Designing a minibinder against a barstar domain

An isoleucine ends the target's chain and sits within the binding site, offering both a hydrophobic side chain and backbone atoms that can form hydrogen bonds. Around it lie several loops and a helical stretch bearing two aspartates. The target is a barstar (barnase inhibitor) domain-containing protein from Eubacteriales, and the binder is a helical miniprotein of 80 residues.

Target sequence: MKYFCTVNERKGTSYLEFYKGKWDNKTFWKSDSLLLDFDIYADFDLYKAFAAAIPGFDPHGVFEVNRSQWETVLDYASKMDTGAEMVLAEAVEWVEETLKQEGMFTILGI

Starting binder: SIEEAIEIVQEEIEGISAPEDVVSDKIYQLKFERNNSSDGEKRADLQDQIEALIDIWEELAGAKMELKAILKILQELLAQ

A model of the two together, with the target as the first chain:
């Protein structure tokens, strides 16, 4: 992956974490999480796509994301001219598997 | 020269990344402590500290983004 990385690949702490299922309110850097470098998030203006789909989205909060919200994120990103869709495409397989297994994922902010 | 300006901006970007990670690491430590406390006053105090550090982190991240925008302009000028 070019934009997302696994927890084993993590270098530092400035990441948004995609956590499988409902967050346990304790664990950070869970071994099966997917990580998005904040610089990538900012450079590709991903805030706009997340905020369009997730009420009150904030890169410092905790937000549960269901299938409908994820599809809205992708739809919004597909209409952006920043390349956001290419970034999010890397997460699609992980998210689809997570939605099948857990019904949702959680974005853990900084 | 444009090359010299690029080098300076790149060094400034690198110089921000280290303190940015120090601040974010502290934010995670405080979040863990908050989440493991049942004391309402302690939780409120930790939340205030987290919010203050988030403000600092955002200033660092914002400055880095501005420098990256400048770097992009300089690189485009060099390519002409």
């Amino acid at each position: 992956m070019k934009y997302f990385c696994t927890v084993n690949e993590r270098k530092g702490t400035s990441y948004l974490e995609f956590y499988k299922g409902k967050w346990d309110n304790k664990t950070f850097w869970k071994s099966d999480s997917l990580l998005l470098d904040f610089d990538i998030y900012a450079d590709f203006d991903l805030y706009k796509a997340f905020a369009a789909a997730i009420p009150g989205f904030d890169p410092h909060g905790v937000f549960e994301v269901n299938r409908s919200q994820w599809e809205t994120v992708l739809d919004y990103a597909s209409k952006m001219d920043t390349g956001a869709e290419m970034v999010l495409a890397e997460a699609v397989e992980w998210v689809e598997e997570t939605l099948k297994q857990e019904g949702m994922f959680t974005i853990l902010g900084i | 020269s444009i090359e010299e300006a690029i080098e300076i901006v790149q060094e400034e970007i690198e110089g921000i990344s280290a303190p940015e990670d120090v601040v974010s690491d502290k934010i995670y430590q405080l979040k863990f402590e908050r989440n493991n406390s049942s004391d309402g006053e302690k939780r409120a105090d930790l939340q205030d500290q987290i919010e203050a550090l988030i403000d600092i982190w955002e200033e660092l991240a914002g400055a880095k983004m501005e420098l990256k925008a400048i770097l992009k302009i300089l690189q485009e000028l060099l390519a002409q």

The binder's helix 1 runs along the target loops carrying T13 and F28, helix 2 faces target F38, D39, D43 and H60, and both reach the terminal I110. All structures and outcomes here are computed predictions, and none has been checked by experiment. Each design is compared with the parent, the best design so far, and all changes are to the binder.

Q: What does N35H/N36Q, replacing neighboring asparagines in helix 1, do to the starting design?

A: The predicted effect is strongly negative. H35 keeps the asparagine's hydrogen bond to the backbone of target N25, but rests against target K26 instead of N25. Binder N36 only grazes K26, and Q36 has no lasting contact. These small shifts do not explain so large a loss.

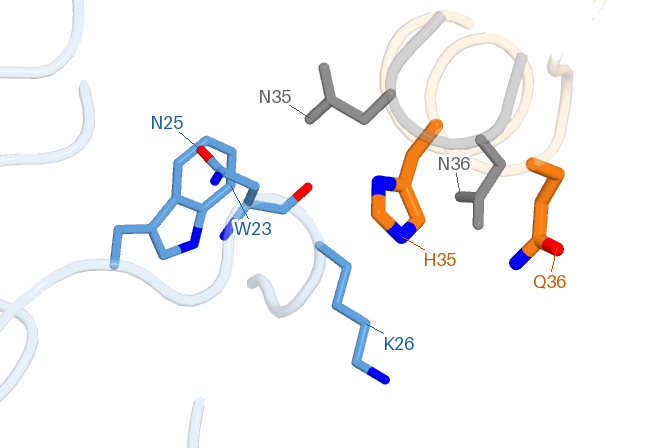
N35H/N36Q near target W23, N25 and K26, with old side chains gray, new ones orange and target residues blue. Each close-up shows one of several predicted models, with close polar atoms joined by dashes; the text goes by what most predictions agree on, which may be fewer bonds.

Q: How does D21E, which lengthens an acidic side chain in helix 1, fare?

A: It is expected to reduce affinity. Both acids form hydrogen bonds with target T13 and S14, but the T13 bond is rearranged, and binder S24 stops packing against T13. The extra methylene may disturb a close fit to this loop.

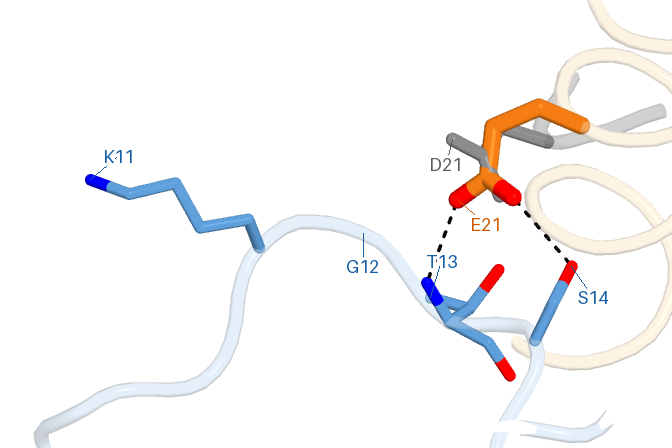
D21E beside target K11, G12, T13 and S14.

Q: What follows from Y28E, an aromatic-to-acidic change in helix 1?

A: It is predicted to be severely damaging. The tyrosine lies against target T13, F28, W29 and I110 and hydrogen-bonds to the backbone of target Y15. With glutamate, the binder cannot be placed reliably. A carboxylate is probably costly to bury among these largely nonpolar groups.

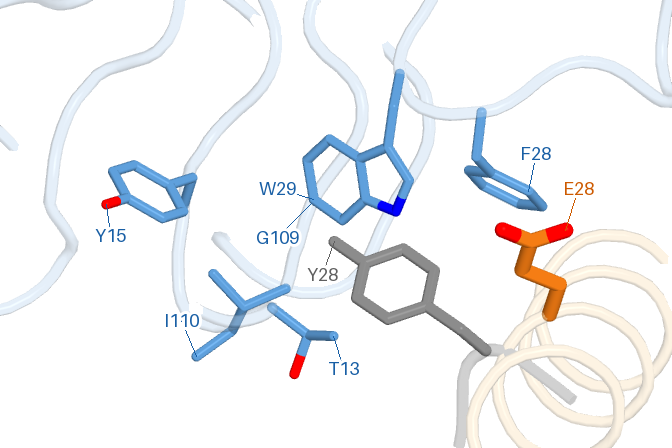
Y28E among target T13, Y15, F28, W29, G109 and I110.

Q: K68E reverses a charge in helix 2. What is the result?

A: Affinity is expected to fall sharply. K68 forms salt bridges with target D39 and D43, whereas the variant has no well-defined binding mode. The likely reason is that attraction to two aspartates becomes repulsion.

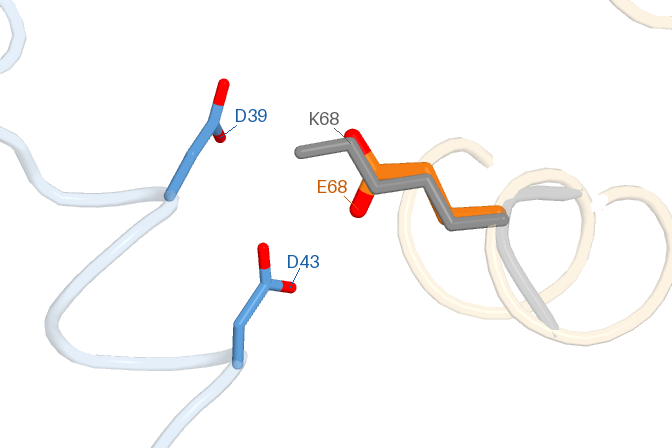
K68E laid onto the parent's pose, beside target D39 and D43.

Q: What happens with the shorter acid in Y28D?

A: The predicted effect is again strongly negative, and no dependable complex emerges. Like glutamate, aspartate brings charge and has no ring to cover target F28, W29 and I110, which suggests the same mismatch at either length.

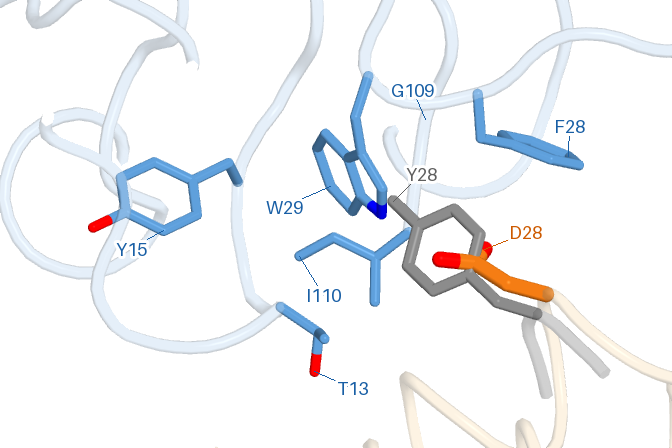
Y28D among target T13, Y15, F28, W29, G109 and I110.

Q: S24L exchanges a small polar residue in helix 1 for a hydrophobic one. How does it compare?

A: It is expected to reduce affinity greatly. Serine nestles against target T13 and hydrogen-bonds to it, while the leucine design's position on the target is uncertain. Leucine lacks the hydroxyl and may need more room than this loop allows.

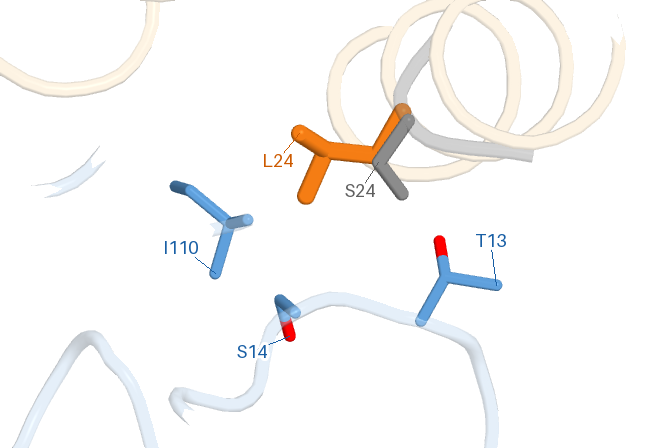
S24L with target T13, S14 and I110.

Q: What comes of the helix 1 pair P19A/F32Y?

A: It is predicted to be advantageous, and this design becomes the parent. Position 19 makes no steady target contact either way. Binder F32 brushes target K26 and F28, and Y32 only K26. Binder K31 also loses its bond to the target H60 backbone, and binder M65 leaves target A42, so the contacts do not explain the gain. Alanine may suit the helix better than proline, but neither change is tested alone.

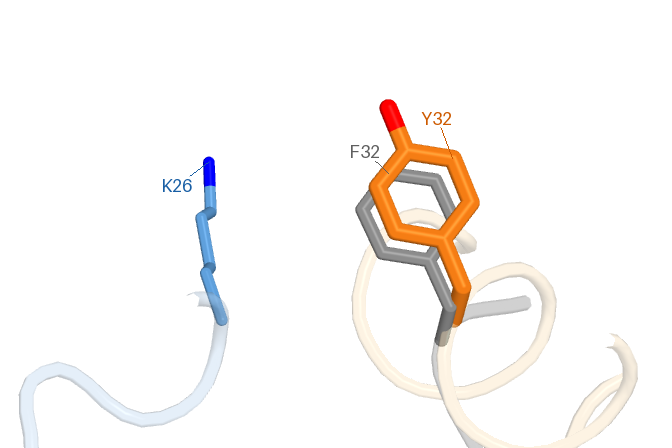
F32Y beside target K26.

Q: How does E20V/I27A, also in helix 1, affect this parent?

A: The predicted effect is negative. Valine removes an acid lying near the like-charged target D39 and lightly touches target S14. Alanine gives up the isoleucine's packing on target I110, and binder S24 trades its T13 packing and S14 hydrogen bond for a bond to the target T13 backbone. The lost packing plausibly outweighs any relief of repulsion.

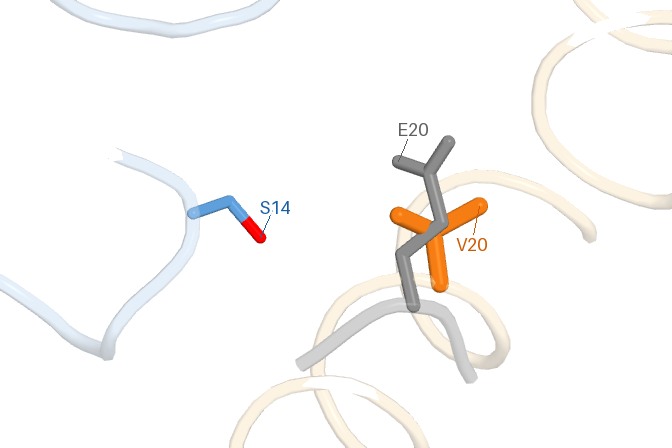
E20V beside target S14.

Q: What does an acid at position 35, N35E, do?

A: It is predicted to be tolerated, with about the same result as the parent, which is kept. The hydrogen bond to the backbone of target N25 gives way to packing against target N25 and K26, apparently an even trade.

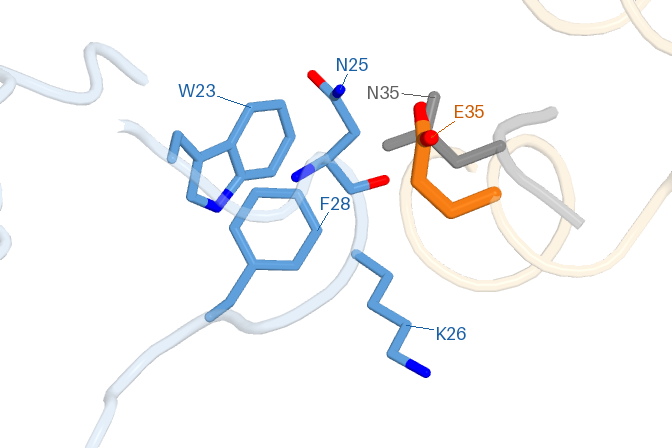
N35E near target W23, N25, K26 and F28.

Q: S24H puts a polar ring in place of the serine. With what outcome?

A: A large loss of affinity is predicted. In this parent, serine packs against target T13 and hydrogen-bonds to T13 and S14; histidine leaves no convincing bound arrangement. Since histidine can form hydrogen bonds and leucine's side chain cannot, bulk is the likelier shared problem.

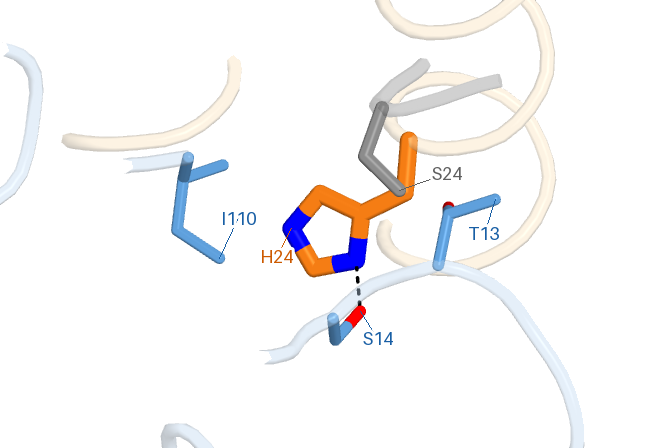
S24H with target T13, S14 and I110.

Q: How does N35H/K68R, one change on each helix, fare?

A: The pair is predicted to be highly damaging. H35 keeps the bond to the target N25 backbone and adds packing on target N25 and K26. Arginine retains the salt bridge to target D43 but merely leans on D39. That missing bridge may matter, yet N35H appears in both this design and N35H/N36Q, so blame cannot be assigned.

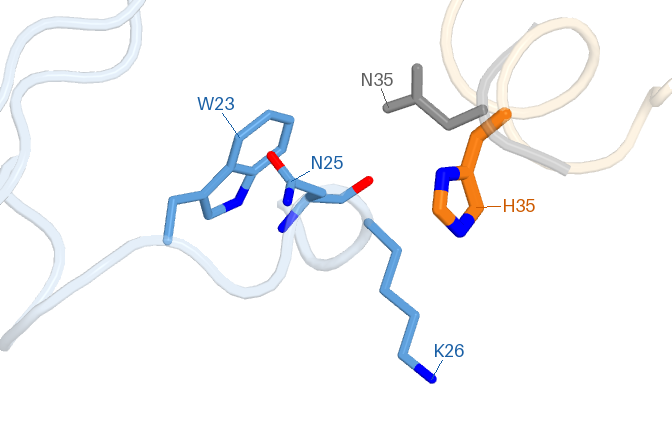
N35H near target W23, N25 and K26.

Q: What is the effect of K31V, which places a short, branched residue in helix 1?

A: It is expected to reduce affinity. Valine still touches target F28, but has no amine to replace lysine's hydrogen bond to the backbone of target I110. Binder Y28 also loses a bond to the target G109 backbone. New contacts from binder D21 and S24 around target G12 and T13 seem not to compensate.

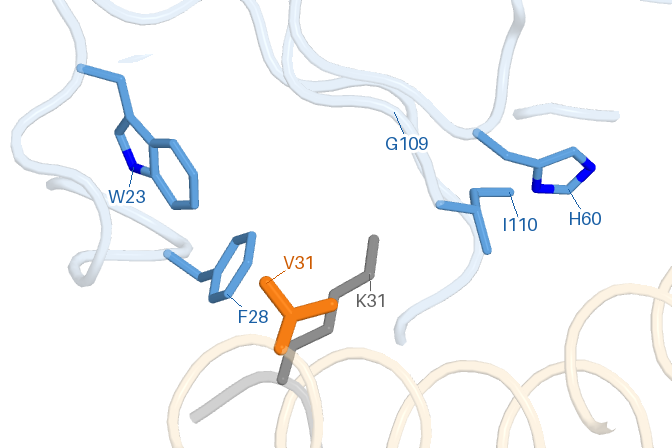
K31V with target W23, F28, H60, G109 and I110.

Q: D21L replaces the aspartate with a nonpolar residue of similar shape. What follows?

A: The predicted effect is negative. Leucine rests on target G12 but forfeits the hydrogen bond to target S14, and binder N35 loses its bond to the target N25 backbone. Together with D21E, this suggests that both polarity and short reach matter here.

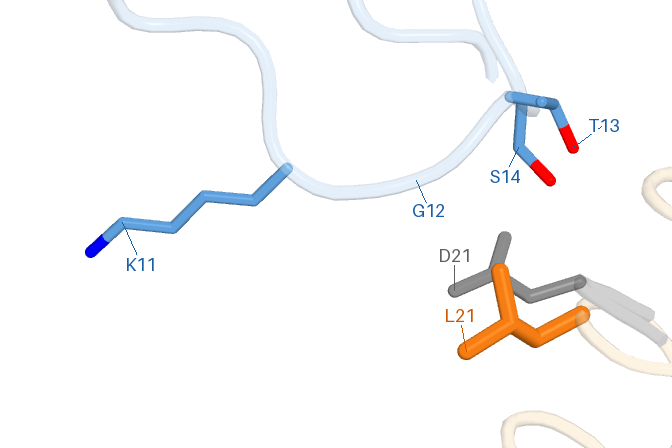
D21L beside target K11, G12, T13 and S14.

Q: How does G15A/Y28H in helix 1 compare with the parent?

A: It is expected to enhance affinity, and both changes are carried forward. Histidine keeps a ring against target F28, W29 and I110, though it lacks tyrosine's contact with T13 and bond to the G109 backbone. Binder D21 and D25 gain contacts with target T13, and binder K31 regains its bond to the target H60 backbone. Position 15 has no steady target contact, but alanine may stabilize the helix relative to glycine. Either change could be responsible.

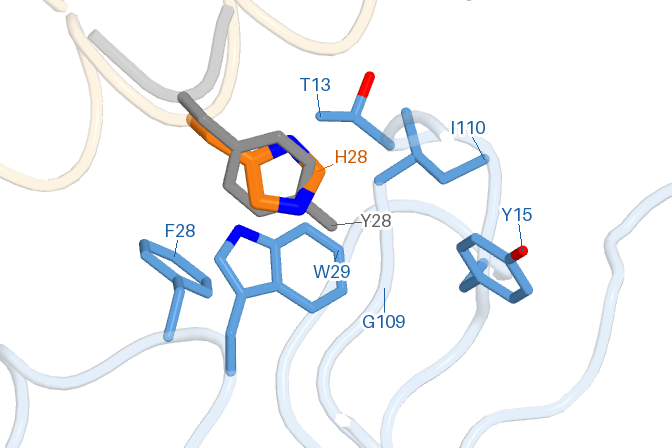
Y28H among target T13, Y15, F28, W29, G109 and I110.

Q: What results from I54L/K64R in helix 2?

A: It is predicted to be damaging. Leucine meets target H60 as isoleucine does, and arginine preserves lysine's salt bridge to target D39. Farther off, binder E20 and D21 rearrange their contacts around target T13 and S14, with both gains and losses. No clear cause stands out.

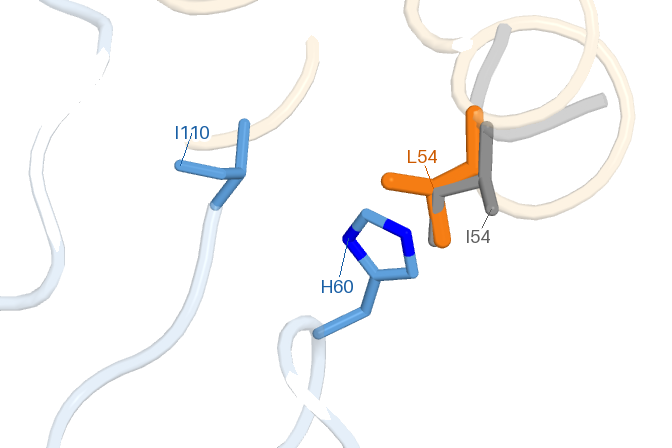
I54L with target H60 and I110.

Q: H28K/W57L replaces a ring on each helix. How does the design respond?

A: The predicted effect is strongly negative. Lysine still lies along target F28 and W29 and bonds to the G109 backbone, but loses histidine's contact with I110. Where tryptophan spans target F38, H60 and I110, leucine reaches only I110. Thinner packing at both positions is a likely cause, though their shares are unknown.

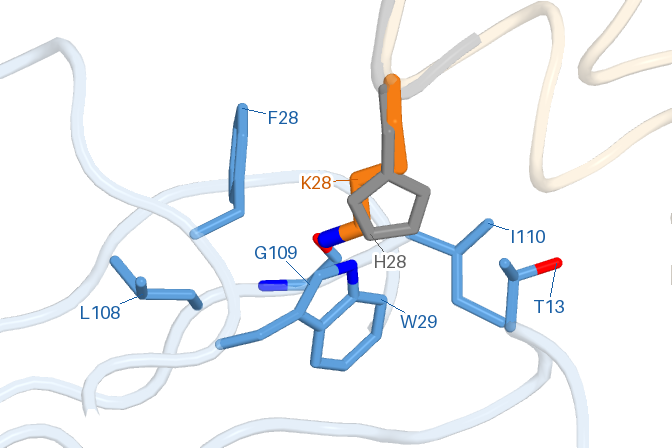
H28K among target T13, F28, W29, L108, G109 and I110.

Q: What happens when I27R/K31A moves a positive charge one turn along helix 1?

A: Predicted affinity drops steeply. Arginine keeps isoleucine's packing on target I110 and adds hydrogen bonds to the backbone of target G109 and I110. Alanine still touches target F28 but loses lysine's bonds to the H60 and I110 backbone, and binder S24 loses its bond to target S14. A donor at 27 appears not to substitute for K31, although arginine may carry its own cost.

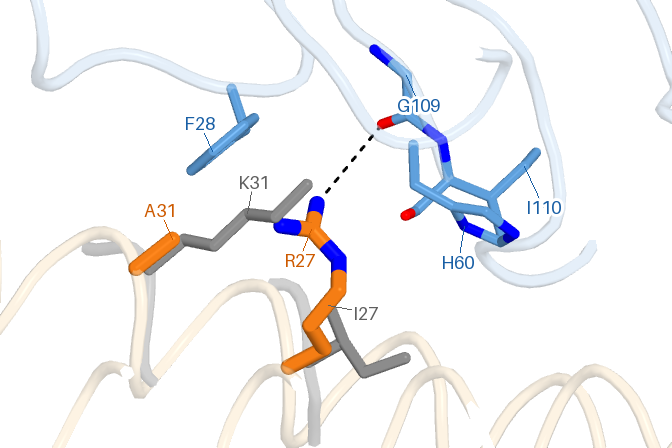
I27R/K31A with target F28, H60, G109 and I110.

Q: Y32F restores the starting residue at position 32. What is the outcome?

A: The predicted effect is neutral, and the parent keeps Y32. Either ring lies against target K26, so the hydroxyl seems dispensable. This hints that P19A contributes the earlier gain, though the surrounding sequence now differs.

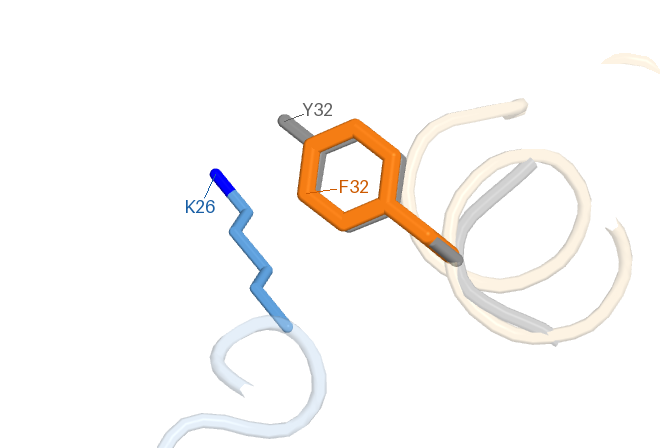
Y32F beside target K26.

Q: How does W57F, a smaller aromatic in helix 2, fare?

A: It is predicted to be advantageous and is retained. Phenylalanine keeps tryptophan's contacts with target F38, H60 and I110, and binder H28 now also reaches target T13. The smaller ring may let the helices settle more snugly while still spanning a surface that leucine, in H28K/W57L, does not.

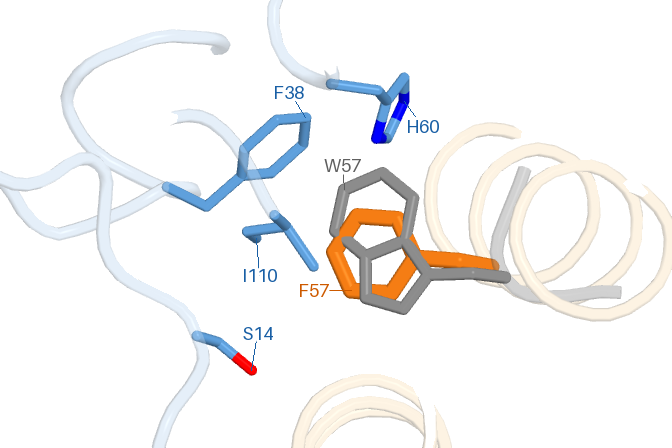
W57F with target S14, F38, H60 and I110.

The best design overall carries G15A/P19A/Y28H/F32Y/W57F and is predicted to bind far better than the starting one.

Final binder: SIEEAIEIVQEEIEAISAAEDVVSDKIHQLKYERNNSSDGEKRADLQDQIEALIDIFEELAGAKMELKAILKILQELLAQ

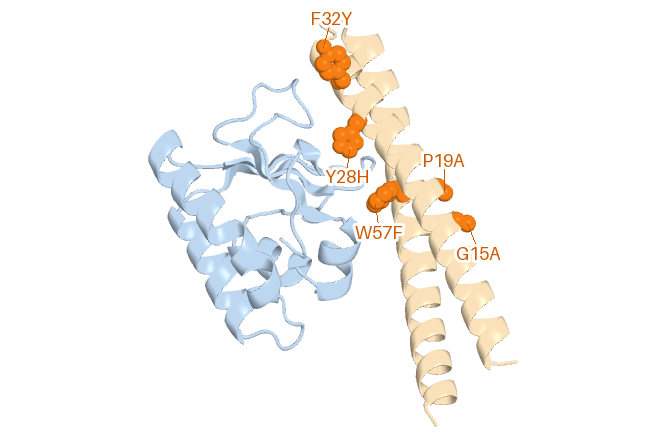
The final complex, with the target pale blue, the binder pale orange and side chains that differ from the start as orange spheres.

The predictions favor a binder that surrounds the target's terminal I110. They prefer a ring at binder position 28 against target F28 and W29, and an aromatic at 57, phenylalanine over tryptophan, against target F38 and H60. Lysine at 31 supplies the reach and the amine to bond to the target backbone. Binder I27 and I54 complete the packing, though neither is changed alone.

Around this center, the predictions favor a short acid at binder position 21 and a small serine at 24 for the target's T13 and S14, and lysine at 68 for target D39 and D43, with binder K64 alongside. Position 32 accepts phenylalanine or tyrosine, and 35 accepts glutamate, although both designs with histidine there fare badly. The changes to avoid most clearly are acids at 28 or 68, bulk at 24, and nonpolar replacements for the hydrogen-bonding side chains at 21 and 31.